# Replacements in a minibinder against an acylphosphatase

The target was the acylphosphatase of a Pseudonocardiales bacterium.

Target sequence: MGEHARLSAWVDGRVQGVGYRYWIRSRARDLGLRGSATNLPDGRVVVVVQGPRDACQSLLEAMDGDDAPGWVGRLVHTWGELAPEPDGFRVG

Starting binder sequence: QAKLYPPDEVGITDKKTGKSLSARSPFSNPSSPEEVRSQALRAANNFKNLLAKAEEEGFSESDKEPIREAYEAYMEIVKKYQ

Co-folded model of the target and the binder:
Amino acid sequence: MGEHARLSAWVDGRVQGVGYRYWIRSRARDLGLRGSATNLPDGRVVVVVQGPRDACQSLLEAMDGDDAPGWVGRLVHTWGELAPEPDGFRVG
Amino acid sequence: QAKLYPPDEVGITDKKTGKSLSARSPFSNPSSPEEVRSQALRAANNFKNLLAKAEEEGFSESDKEPIREAYEAYMEIVKKYQ
Repeated sequence: MGEHARLSAWVDGRVQGVGYRYWIRSRARDLGLRGSATNLPDGRVVVVVQGPRDACQSLLEAMDGDDAPGWVGRLVHTWGELAPEPDGFRVG
Repeated sequence: QAKLYPPDEVGITDKKTGKSLSARSPFSNPSSPEEVRSQALRAANNFKNLLAKAEEEGFSESDKEPIREAYEAYMEIVKKYQ
């Protein structure tokens, strides 16, 4: 259960301009995850995180949870192989 | 052009309806070219079935894109090991 994983998620809803990426960064930092949250031109946010599988799963659940700013209508996610990921969490 | 690394799992959640769909790849440490092809084909079939379920449930083409990409990535492996 300590296996590390890489999670990618595309979040659709009212998620830009409402503090969503920064809220996700705070959750990721609390969970010890590295990665990024980036606004896409089509209004979605893409989140990529890497770290312990359970921590990534917790972040996935937070991404469309009631405590996040804005609201999430739809979420698509993938689990994949680990890749080089800089330490920290970036917002873009 | 650039090949995507095949995912282990793809999932879709629609918060308005509560519908959630997912599929996993059985691709794991194949020991021969025959196993590579066989496991890749099984993975591709899993994502093909997920794509069909997503269409039946009315998911949009953009929501289905990661599923289609996973299917195609595993089919590229199948073609390579024909």

All structures and outcomes described here were predicted by a model, not measured in an experiment.

## The binder's first strand and its neighbors

In round 1, the binder variant combining D8P, E9H and P66I had far lower predicted affinity than the starting design and could not be placed reliably. The binder's Asp8 and Glu9 had formed backbone hydrogen bonds with the target's Trp79, while Pro66, in the second helix, had touched target Val76. Proline lacks a backbone NH and fits strands poorly, but no replacement could be blamed individually.

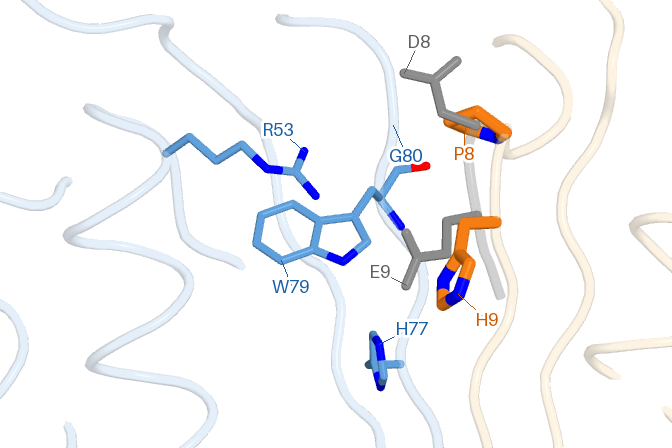
E9H and D8P near target Arg53, His77, Trp79 and Gly80, with old side chains gray, new ones orange and target residues blue. Only one of the repeated predictions is pictured each time, with dashes for its possible hydrogen bonds; the description keeps to bonds found in a majority of the models.

For binding to the target, E9N in round 2 was predicted to be detrimental. Asn9 kept the backbone bond and packing with target Trp79 but lost glutamate's salt bridge to Arg53. New contacts from the binder's Tyr5 and Pro7 apparently did not compensate. The starting design remained the best so far.

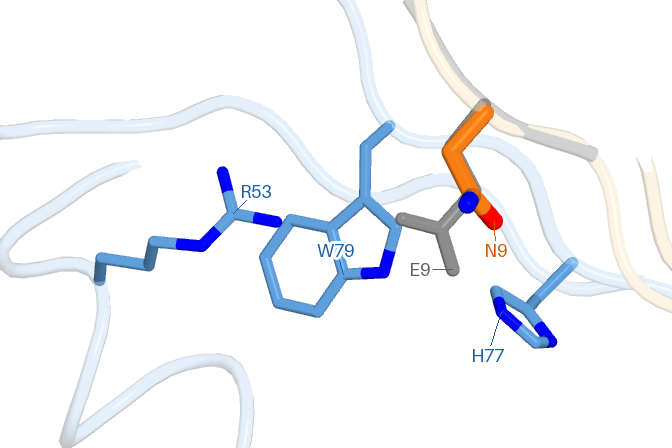
E9N beside target Arg53, His77 and Trp79.

Round 3 combined E9D, F59V and D63P, which sharply lowered predicted affinity and left the binding position uncertain. The binder's loop residue Phe59 had rested against target Arg74, and Asp63 had formed a salt bridge with it. Losing both side chains, shortening residue 9 or putting proline in a helix could each have contributed.

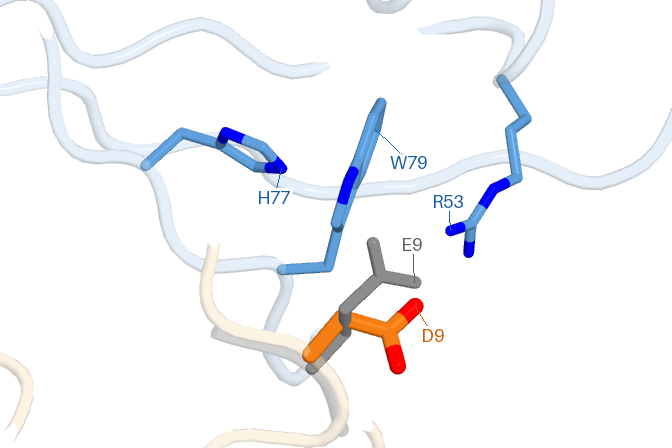
E9D near target Arg53, His77 and Trp79.

With D14N, K15L and F59W in round 4, predicted binding worsened greatly, and no dependable complex emerged. The binder's Asp14 and Phe59 had both touched target Arg74. Lys15, just past the strand, had made a salt bridge to target Asp64, which leucine cannot form, although this round did not isolate that loss.

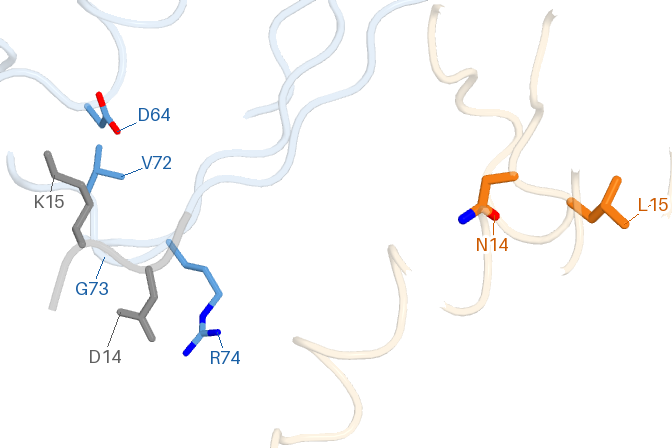
K15L and D14N, with the variant superimposed on the earlier design's pose, near target Asp64, Val72, Gly73 and Arg74.

## The middle of the strand pairing

In round 5, the I12K variant had much lower predicted affinity than the best design so far, with no convincing placement on the target. The binder's Ile12 had packed against target Val76, so the likely cost was putting a charge into a hydrophobic contact.

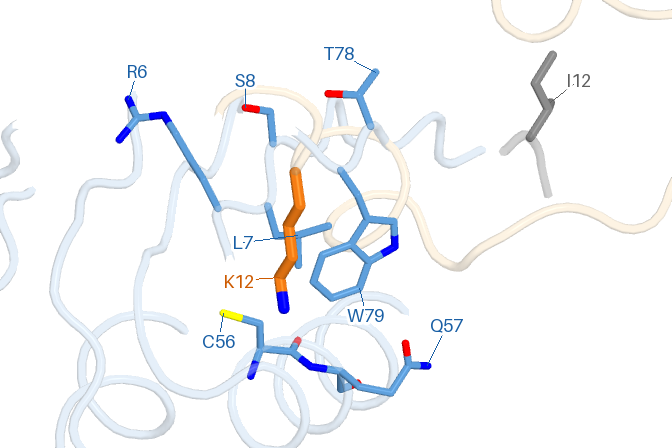
I12K, with the variant superimposed on the earlier design's pose, and target Arg6, Leu7, Ser8, Cys56, Gln57, Thr78 and Trp79.

Round 6's G11V was roughly neutral for predicted binding. Val11 kept glycine's backbone bond to target His77 and added packing against it. Elsewhere, binder Glu65 gained a salt bridge to target Arg44, while Tyr5 left Glu81 and Lys15 lost its hydrogen bond to the Asp64 backbone. Gains and losses may have cancelled, and Gly11 stayed.

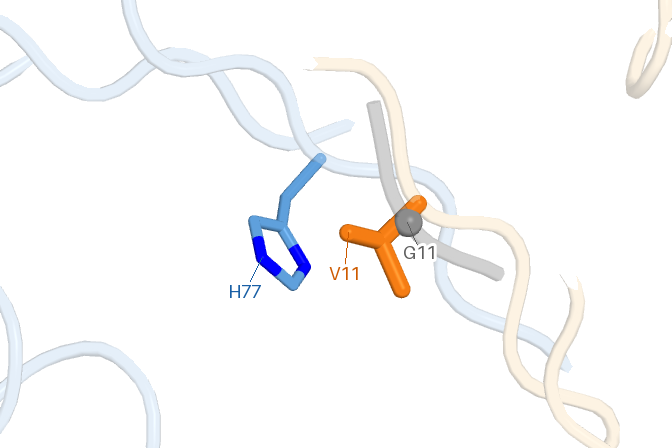
G11V beside target His77.

In round 7, V10I raised predicted affinity. The binder's Ile10 packed against target Thr78 as valine had, and Pro7 now touched Thr78 too. Isoleucine retains the branching that suits a strand, and its extra carbon may have filled the space better. This became the best design so far.

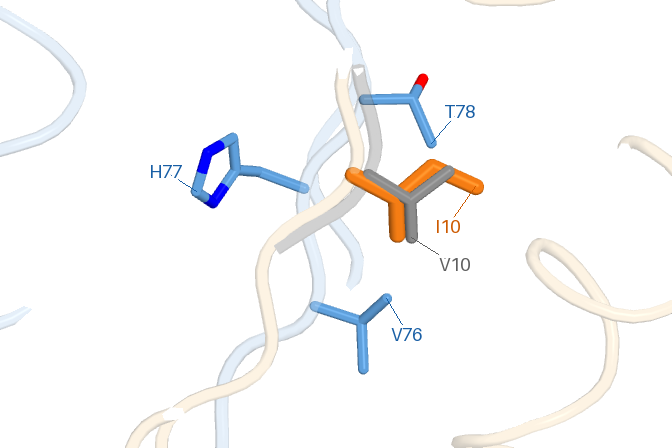
V10I near target Val76, His77 and Thr78.

Predicted binding worsened greatly with G11D in round 8, and the model could not settle on a complex. Binder Gly11 had bonded to target His77 through its backbone. Since valine had been tolerated, aspartate's charge or poor fit to strands was a likelier problem than size.

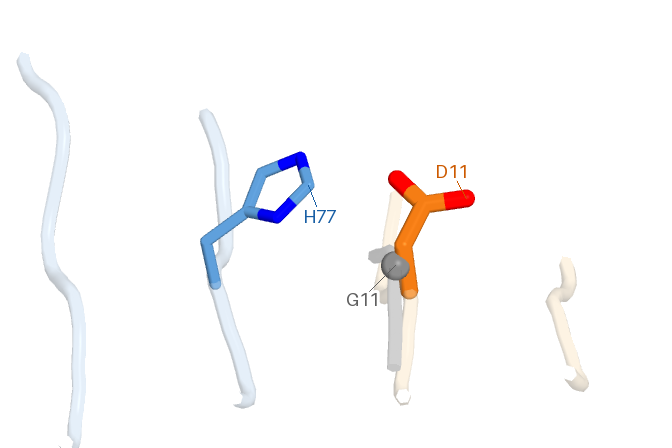
G11D beside target His77.

## Around the target's Arg74 and Arg53

In round 9, the D63E variant about matched the best design so far in predicted affinity. On the binder's second helix, Glu63 preserved the salt bridge to target Arg74 but remained near the like-charged Asp12. It stopped touching target Val76, which binder Phe59 now reached. Either acid seemed adequate, and Asp63 was kept.

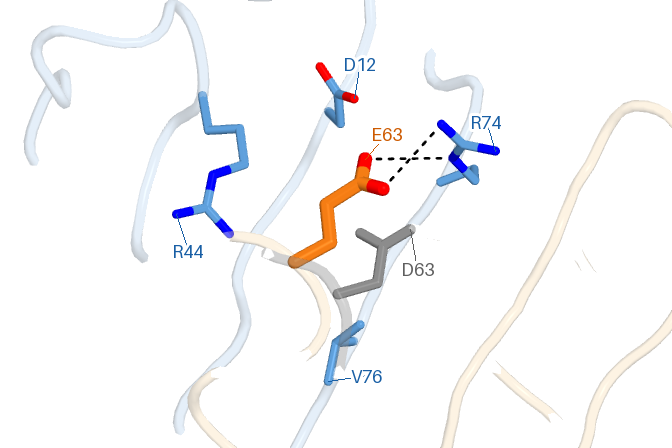
D63E among target Asp12, Arg44, Arg74 and Val76.

Round 10 applied E9N to the design carrying Ile10, and it was predicted to be detrimental. As in round 2, the binder held on to target Trp79 but lost the salt bridge to Arg53. Glu9 stayed.

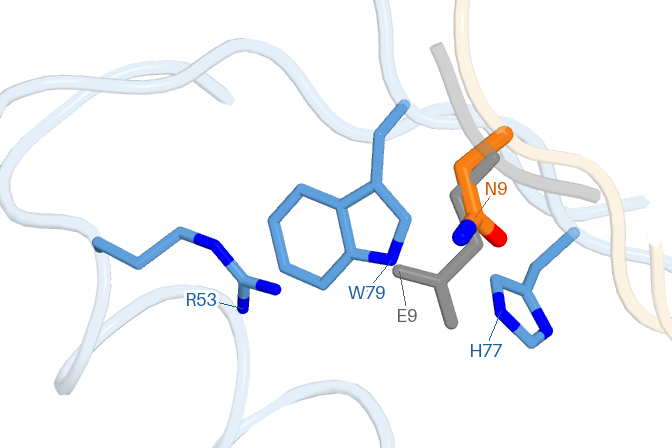
E9N near target Arg53, His77 and Trp79.

## The binder's N-terminal loop and the start of the strand

In round 11, P7K lowered predicted affinity and was not kept. Both residues touched target Thr78, so the contacts did not explain the decline. Proline's rigidity may have helped shape the binder's loop as it entered the strand.

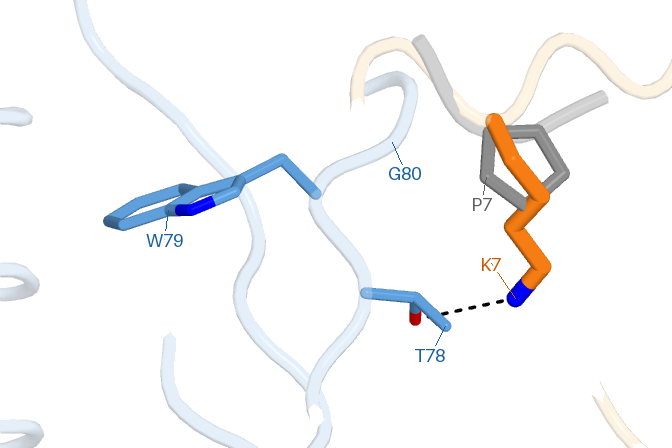
P7K near target Thr78, Trp79 and Gly80.

With Y5M, D8K and P66I in round 12, predicted binding improved. The binder's Lys8 kept the backbone bond to target Trp79, shifted its packing to Gly80 and Glu81, and formed a salt bridge with Glu81. Met5 touched Glu81 as tyrosine had, and Ile66 retained proline's contacts with target Trp10 and Val76. Binder Glu9, however, lost its salt bridge to Arg53.

The new charge pair was a plausible contributor, but the gain belonged to the three replacements together, and all were carried forward. P66I had also appeared in round 1, showing why a poor combination does not condemn each member.

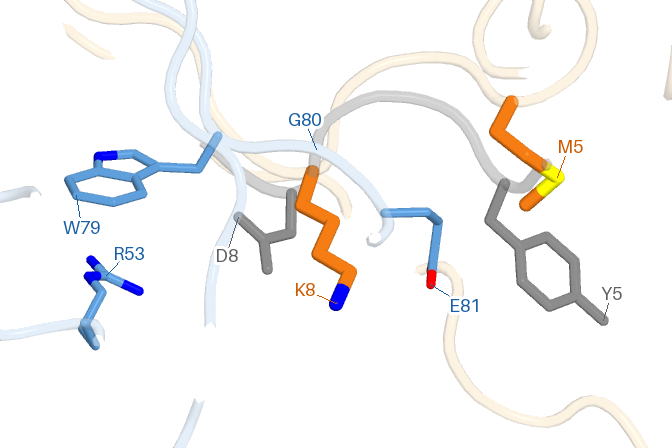
D8K and Y5M near target Arg53, Trp79, Gly80 and Glu81.

In round 13, the E9D variant had far lower predicted affinity than the best design so far. Binder Asp9 kept the same backbone bond and packing with target Trp79, leaving the drop unexplained by contacts. The Arg53 salt bridge was already absent, so glutamate evidently offered something more. Its greater length or better fit to strands could account for its advantage over both aspartate and asparagine.

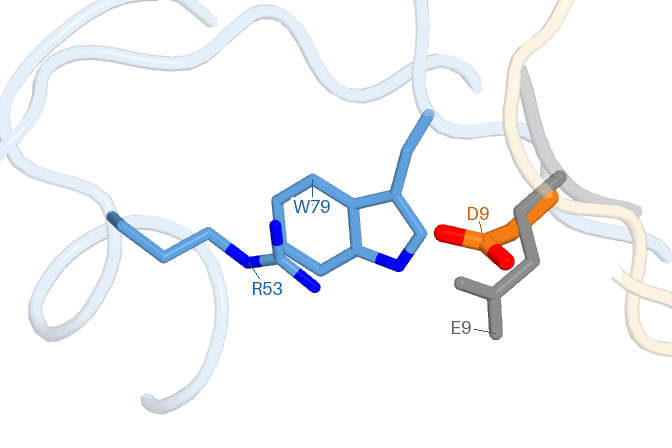
E9D beside target Arg53 and Trp79.

## The far end of the strand

Round 14's combination of Q1H, I12Y and K15G was detrimental to predicted binding. The binder's first residue had no lasting target contact in either form, and Tyr12 still touched target Val76. Gly15 kept the backbone bond to target Gly73 but lost lysine's other contacts with Asp64, Val72 and Gly73. Target Arg74 traded its salt bridge with binder Asp63 for one with Asp14 and bonded to the backbone of Glu57 and Gly58. No single cause could be separated out.

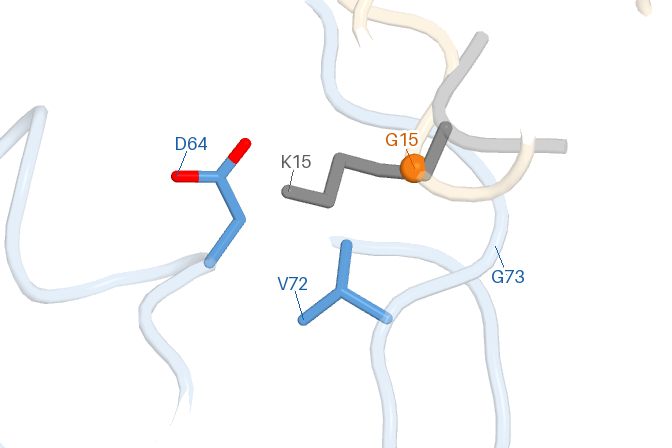
K15G near target Asp64, Val72 and Gly73.

In round 15, K15Q alone lowered predicted affinity. Binder Gln15 kept its contacts with target Gly73 and hydrogen-bonded to Asp64, but no longer packed against Asp64 or Val72. Lysine's long, positively charged side chain probably suited this acidic spot better, consistent with the leucine and glycine variants. Lys15 stayed.

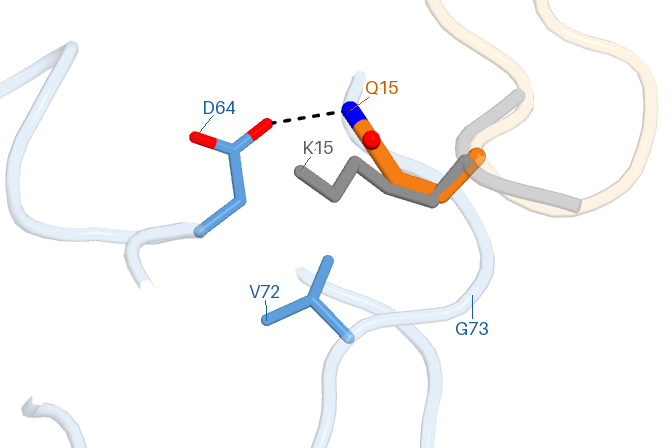
K15Q near target Asp64, Val72 and Gly73.

## Along the target's strand from Glu81 to Val76

With M5R, P7F and K8E in round 16, predicted binding worsened greatly. Binder Arg5 replaced packing on target Glu81 with a hydrogen bond involving the backbone, while Phe7 still touched Thr78. Glu8 gave up the Glu81 salt bridge for one with Arg53, and binder Asp63 came near the like-charged target Asp12. The charge reversal and the loss of proline were both plausible causes.

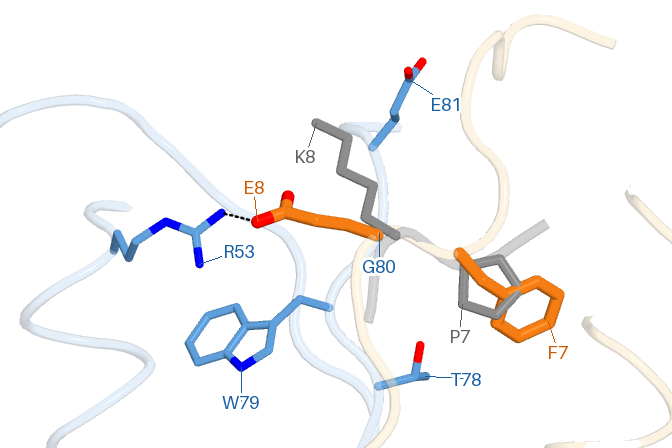
K8E and P7F near target Arg53, Thr78, Trp79, Gly80 and Glu81.

In round 17, the I12L variant had higher predicted affinity than the best design so far and took its place. Binder Leu12 packed against target Val76 as isoleucine had, and Ser60 gained a hydrogen bond to target Arg74. Moving the side chain's branch may have let the surfaces settle together while keeping the contact hydrophobic.

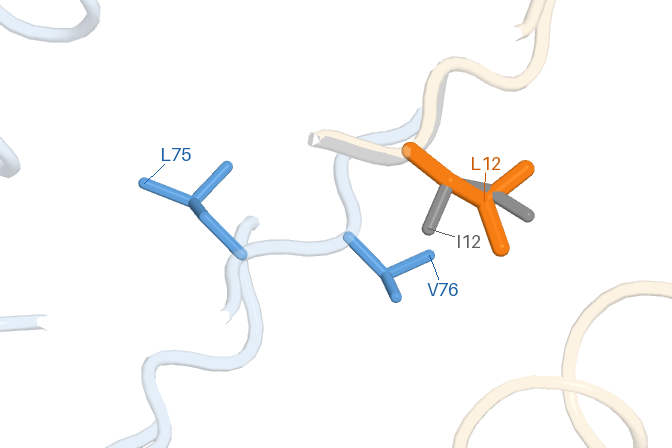
I12L beside target Leu75 and Val76.

## The complete interface

The best design overall carried Y5M, D8K, V10I, I12L and P66I. Its predicted binding was far better than the starting design's, and its interface was modelled with confidence.

Final binder sequence: QAKLMPPKEIGLTDKKTGKSLSARSPFSNPSSPEEVRSQALRAANNFKNLLAKAEEEGFSESDKEIIREAYEAYMEIVKKYQ

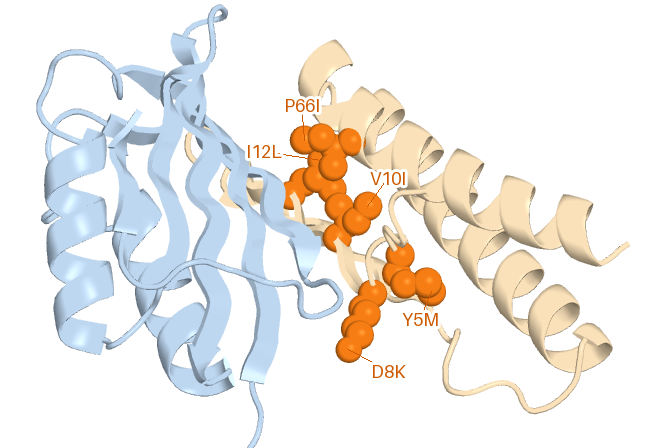
The whole final complex, with the target pale blue, the binder pale orange and side chains that differ from the start as orange spheres.

The predictions favored a binder that pairs a strand with the target's, using the backbone of positions 8, 9, 11, 13 and 15 to bond with target Trp79, His77, Leu75 and Gly73. Aliphatic side chains suited the packing along it: isoleucine at 10 against Thr78 and leucine at 12 against Val76. Position 11 accepted glycine or valine, while proline at 7 and glutamate at 9 were worth preserving.

At the ends, the predictions favored Lys15 near target Asp64 and, as a group, Lys8 and Met5 near Glu81 with Ile66 against Trp10 and Val76. Either acid at binder position 63 could pair with target Arg74.

The models disfavored shortening Glu9 to aspartate or asparagine, putting aspartate at 11, placing lysine at 7 or 12, and giving up Lys15.